# Editing a nanobody against a Xanthomarina prophage protein

The target is a prophage protein from Xanthomarina.

Target sequence: MKNLICSLKGHDFKITRRVTDYVNEYQCVQCKKQMSTNENGALTPLTQKQKEINSVLNYIHRKKKRKAAQLTTNY

Starting nanobody, numbered sequentially along the chain: QVQLQESGGGLVQAGGSLRLSCTASGRIDSNYYIGWFRQAPGKEREFVATVRWGDGSTDYADSVKGRFTISRDNAKNTVYLQMNSLKPEDTAVYYCAAIGFDSRSGYRYSFYWGQGTQVTVSS

All structures and changes in binding here are computed predictions, not measurements.

## CDR3 and its neighbours on the target's helical surface

Round 1 applies Y33N+F101L+F111Y to the starting design, our first template, and gives a predicted loss. In the template, CDR1's Tyr33 lies against target Ile60 and Lys64. In CDR3, Phe101 meets target Thr20, Leu57 and Ile60, and Phe111 covers target Ile53 and Val56. Added polarity may suit this greasy surface poorly, but the variant cannot be placed reliably.

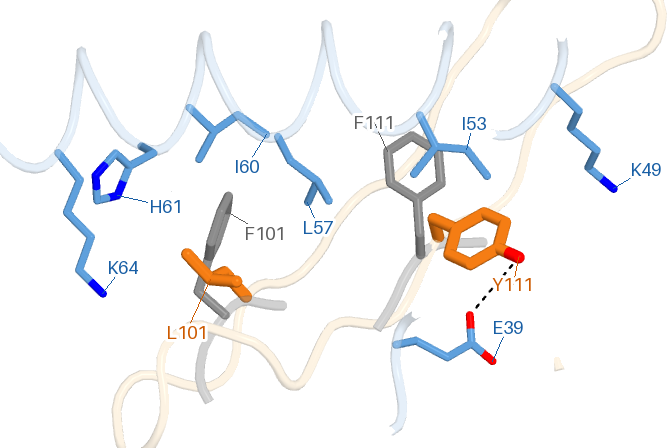
F101L and F111Y near target Ile53, Leu57 and Ile60, with old side chains gray, new ones orange and target residues blue. Here and below, any dashes link polar atoms that lie close in one sampled model; the text counts only contacts that most of the models share.

Round 2, F101L+R108K, brings a predicted gain. Binder Leu101 keeps target Leu57 and Ile60 and trades Thr20 for His61. Lys108 in CDR3, like the arginine, rests against target Tyr22, Glu39 and Gly41, with a backbone-to-backbone hydrogen bond to Glu39. Leucine may fit the helical surface better, though neither edit is tested alone. Both enter the template.

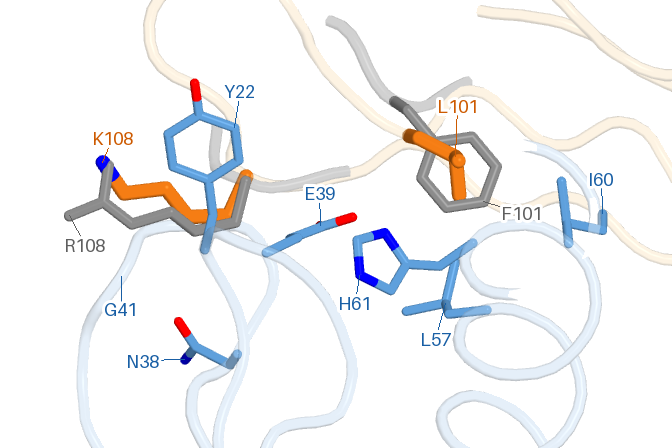
R108K and F101L with target Tyr22, Glu39, Leu57, Ile60 and His61.

In round 3, R52F+S57W+L101I makes binding far less likely, by the model. In the template's CDR2, Arg52 has no steady partner and Ser57 only grazes target Lys67. Leu101 has the most packing to lose, and isoleucine's branch near the backbone may disturb it, but there is no trustworthy structure to check.

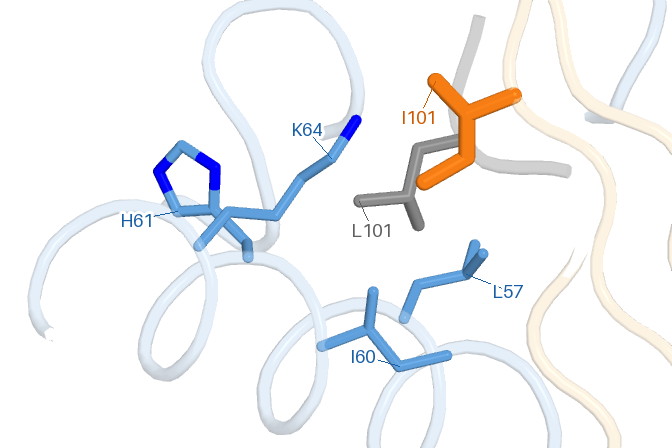
L101I beside target Leu57, Ile60, His61 and Lys64.

## CDR1, CDR2 and the flanks of CDR3

Round 4 tries T58L+D59N in CDR2, a large predicted loss. Binder Thr58 has no stable contact, while Asp59 hydrogen-bonds to target Tyr59 and lies against Lys63. The new contacts are uncertain, but removing a negative charge beside a lysine is a plausible cost.

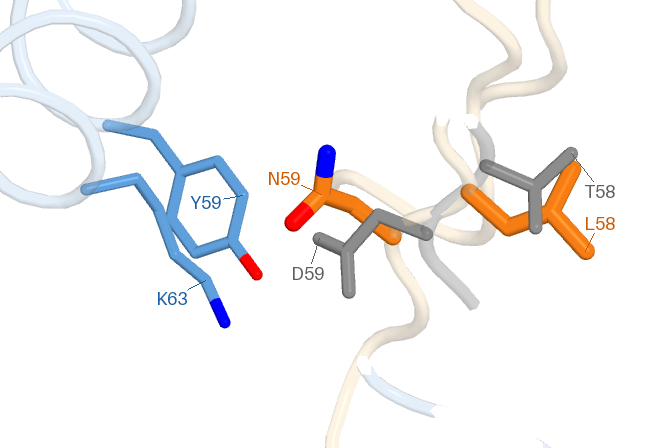
D59N and T58L near target Tyr59 and Lys63.

With D102F+F111I, round 5 also produces a large predicted loss. The template's Asp102 touches target loop residue Tyr22, and its Phe111 sits on target Ile53 and Val56. Extra bulk at the first site or altered branching at the second could be responsible; the model settles on no clear arrangement.

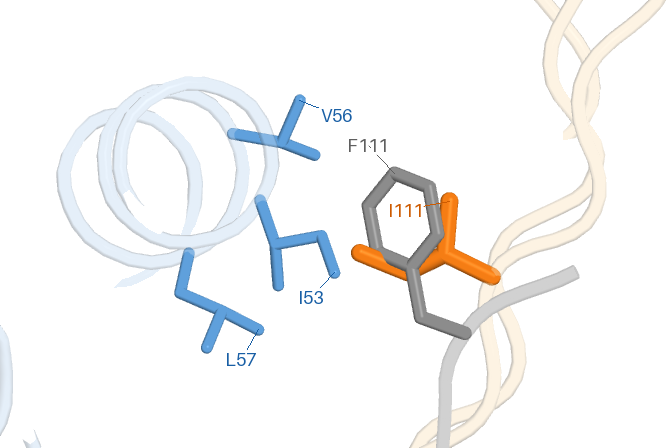
F111I beside target Ile53, Val56 and Leu57.

The round 6 variant, Y33E+D59N, is far less likely to bind, by the model. It removes both the ring on target Ile60 and the charge beside target Lys63, and has no dependable pose. Suspicion falls on D59N again, although it never appears alone.

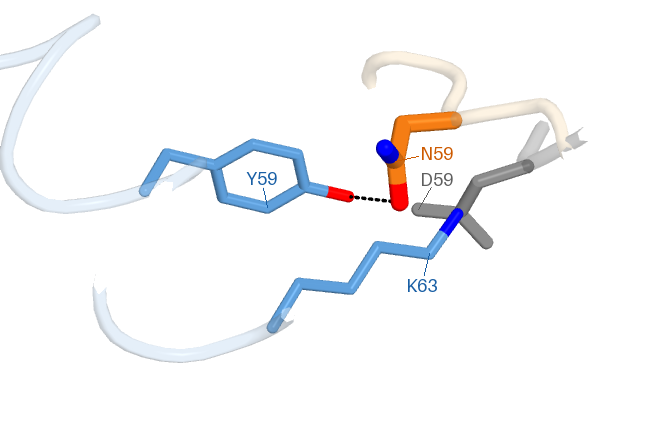
D59N with target Tyr59 and Lys63.

Round 7 combines Y33F+D102T+S103G for a predicted loss. Binder Phe33 still covers target Ile60, and binder position 103 has no steady contact before or after. Thr102, however, lets go of target Tyr22. That may be the cost, as may the missing tyrosine hydroxyl or a CDR3 loosened by glycine.

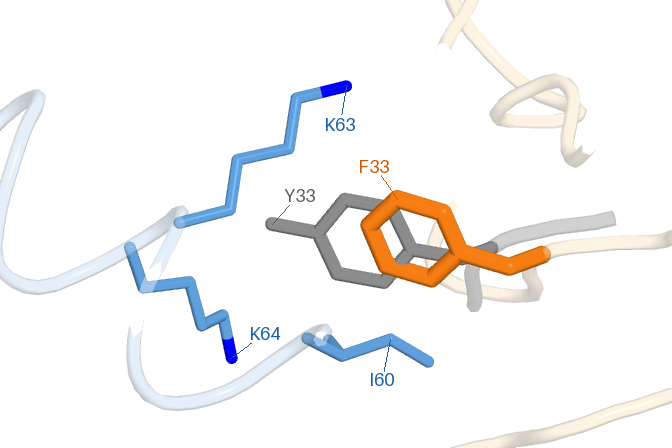
Y33F near target Ile60, Lys63 and Lys64.

Round 8, D102S+F111L, yields a predicted gain. Binder Ser102 keeps target Tyr22, and Leu111 keeps target Ile53 and Val56. Elsewhere, binder Thr58 gains a backbone hydrogen bond with target Lys67, while Asp59 loses its bond to target Tyr59. The edited residues have the same partners, so the benefit may lie in a subtly different seating. Both edits join the template.

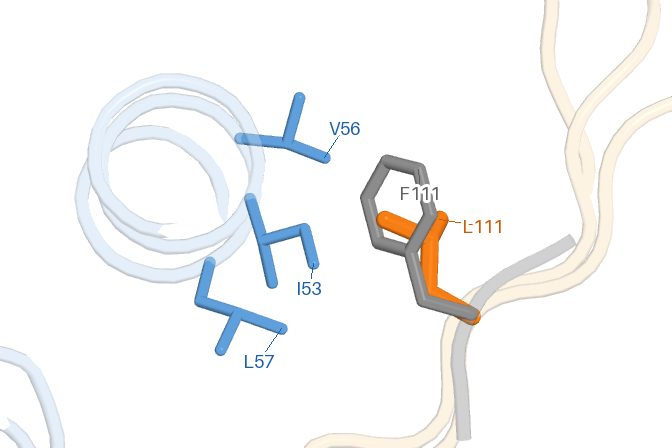
F111L against target Ile53, Val56 and Leu57.

In round 9, R52F+S57W+L111F leaves the nanobody less likely to bind, by the model. Its Phe52 brushes target Lys67, Trp57 leans on target Lys63, and Phe111 meets the same residues as leucine. Binder Asp55 gains a salt bridge to target Lys67 and Asp59 regains its bond to target Tyr59, but the Thr58 bond goes, as does framework Trp113's contact with target Val56. Perhaps the larger residue at 111 nudges the framework away.

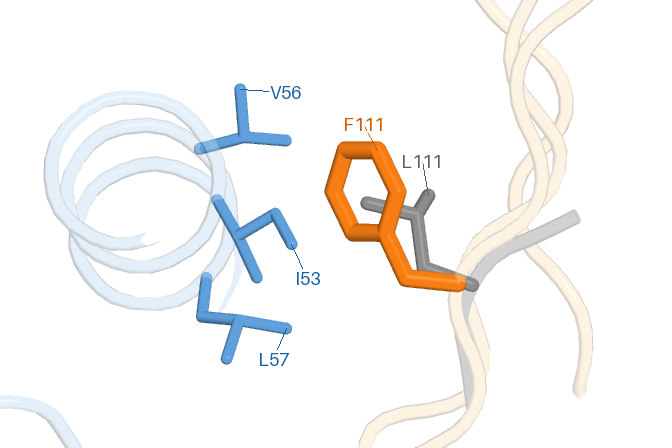
L111F against target Ile53, Val56 and Leu57.

## CDR3 between the target's loops and helical surface

Round 10 makes T58I+S102T+K108V, and the predicted loss is large. In the template, Thr58 bonds with target Lys67, and Ser102 and Lys108 both touch target Tyr22. All the replacements branch close to the backbone, which might strain these contacts, including the main-chain bond to target Glu39. The variant's position is too uncertain to tell.

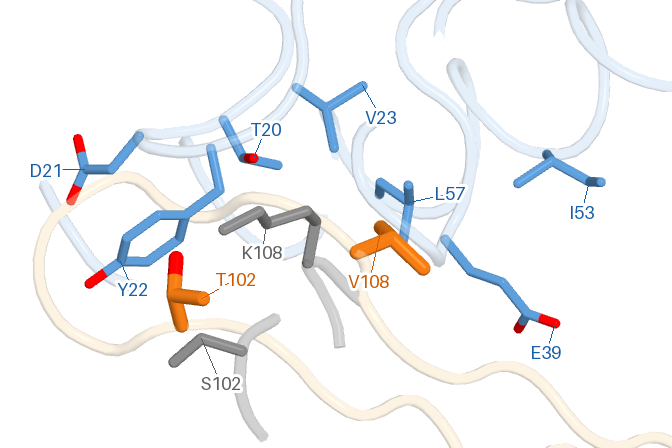
K108V and S102T laid onto the template's pose, near target Tyr22, Val23 and Glu39.

Round 11, T50N+L101N+S102W, is another large predicted loss. The template's Thr50, in CDR2, only skims target Ile60, but Leu101 packs against target Leu57, Ile60 and His61. No reliable complex emerges; asparagine probably serves that patch poorly, and tryptophan may crowd target Tyr22.

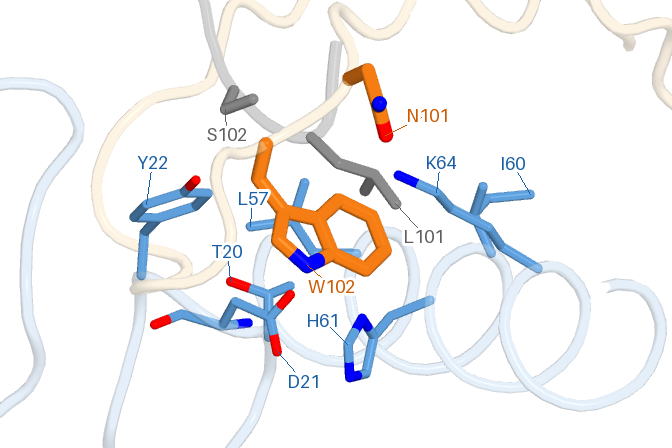
L101N and S102W laid onto the template's pose, near target Tyr22, Leu57 and Ile60.

After I99V+S102K in round 12, binding is much less likely, by the model. Ile99 in CDR3 spans target Val56 and Ile60, so valine might leave a gap, while lysine puts a long, charged chain where serine meets target Tyr22. Without a credible pose, both explanations stay open.

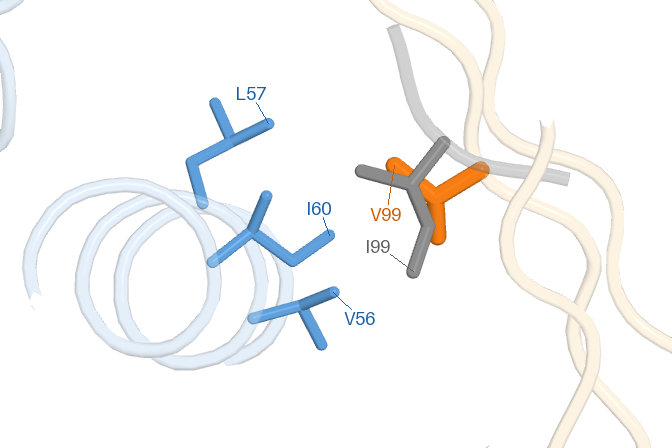
I99V beside target Val56, Leu57 and Ile60.

Round 13 introduces Y33N+L101I+K108D, with a large predicted loss. It changes the binder's cover over target Ile60 and swaps a positive charge for a negative one beside target Glu39. Repulsion and poorer packing are reasonable guesses, as the new contacts cannot be assigned.

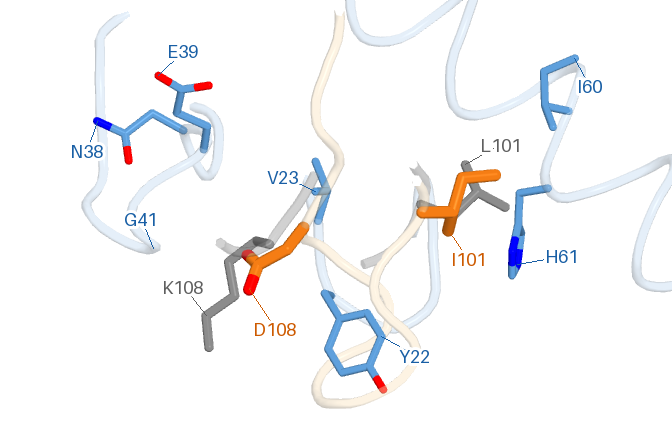
L101I and K108D laid onto the template's pose, near target Tyr22, Glu39, Ile60 and His61.

For S57W+L101I, round 14, the model again makes binding far less likely. The edits replace the serine grazing target Lys67 and the leucine on target Leu57, Ile60 and His61, leaving no convincing pose. Binder Trp57 is accommodated in round 9, whereas every L101I variant fares very badly, suggesting that shape at 101 matters as well as hydrophobicity.

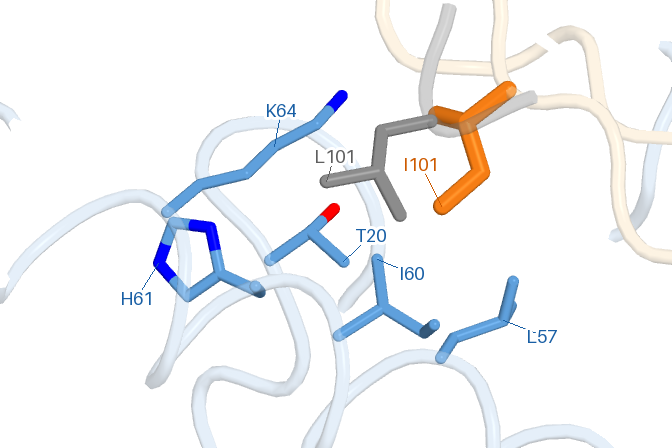
L101I among target Thr20, Leu57, Ile60 and His61.

## Around target Ile60 and the nearby lysines

Round 15 tests T50K+I99L+S102N and returns a large predicted loss. Leucine may fit target Val56 and Ile60 less well than isoleucine, and asparagine may upset the contact with target Tyr22. Binder Lys50 would also bring positive charge toward the lysines near target Ile60. The model offers no firm placement to distinguish these.

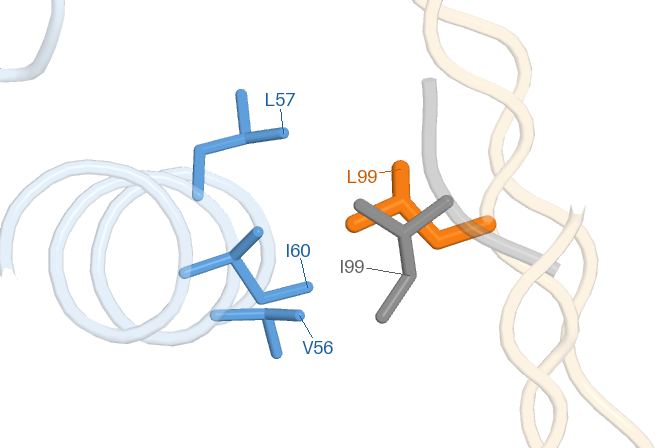
I99L beside target Val56, Leu57 and Ile60.

Round 16, Y33D+R52F+S57W, gives a predicted gain. Binder Asp33 keeps the contact with target Ile60 and adds salt bridges to Lys63 and Lys64. Phe52 lightly touches the target's lysines, while Trp57 lies along target Lys67 and Gln70 and makes a backbone hydrogen bond with Lys63. The binder's Thr58 bond is lost, but its Thr50, Asp55 and Asp59 gain polar links to target Lys63, Lys67 and Tyr59, respectively.

Adding an acid and removing an arginine plausibly suits this positive patch. The same CDR2 pair loses in rounds 3 and 9, and glutamate at 33 loses alongside D59N, so the credit belongs to the combination. All three edits are kept.

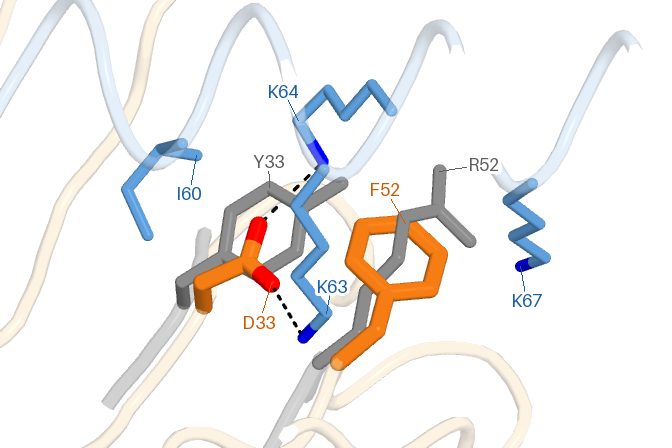
Y33D and R52F with target Ile60, Lys63, Lys64 and Lys67.

## The whole interface

The round 16 design is the best overall, carrying Y33D+R52F+S57W+F101L+D102S+R108K+F111L. It shows a large predicted gain over the start, with moderate confidence in the modelled interface.

Final sequence: QVQLQESGGGLVQAGGSLRLSCTASGRIDSNYDIGWFRQAPGKEREFVATVFWGDGWTDYADSVKGRFTISRDNAKNTVYLQMNSLKPEDTAVYYCAAIGLSSRSGYKYSLYWGQGTQVTVSS

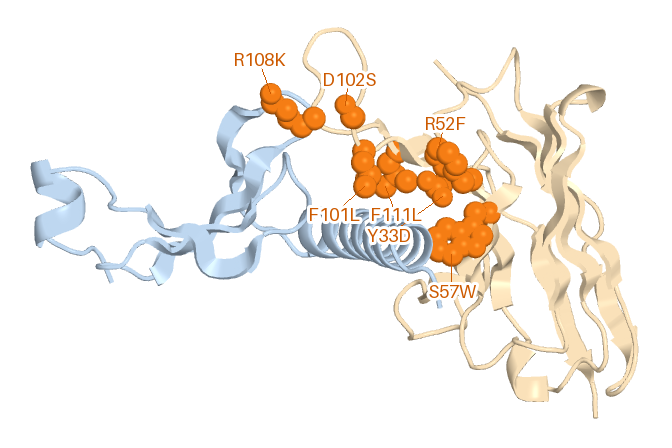
The final complex, with the target pale blue, the binder pale orange and side chains that differ from the start as orange spheres.

The predictions favor closely fitted aliphatic side chains over target Ile53, Val56, Leu57 and Ile60: isoleucine at binder position 99 and leucine at 101 and 111. Framework aromatics extend that cover, with Phe37 and Trp113 on target Val56 and Phe47 on target Tyr59, though these are never varied.

Toward the target's loops, they favor a small serine at binder position 102 and lysine at 108, its backbone bonded to target Glu39. The binder's unedited Tyr107 and Tyr109 also pack here, the latter hydrogen-bonding to target Gln50. Facing target Lys63, Lys64, Arg66 and Lys67, the favored binder has aspartates at 33, 55 and 59, together with Thr50, Phe52 and Trp57.

The predictions argue against isoleucine or asparagine at binder position 101, bulky residues at 102, valine or aspartate at 108, replacing Ile99 and neutralizing Asp59. Each warning comes from combined edits, so the evidence against any single substitution remains indirect.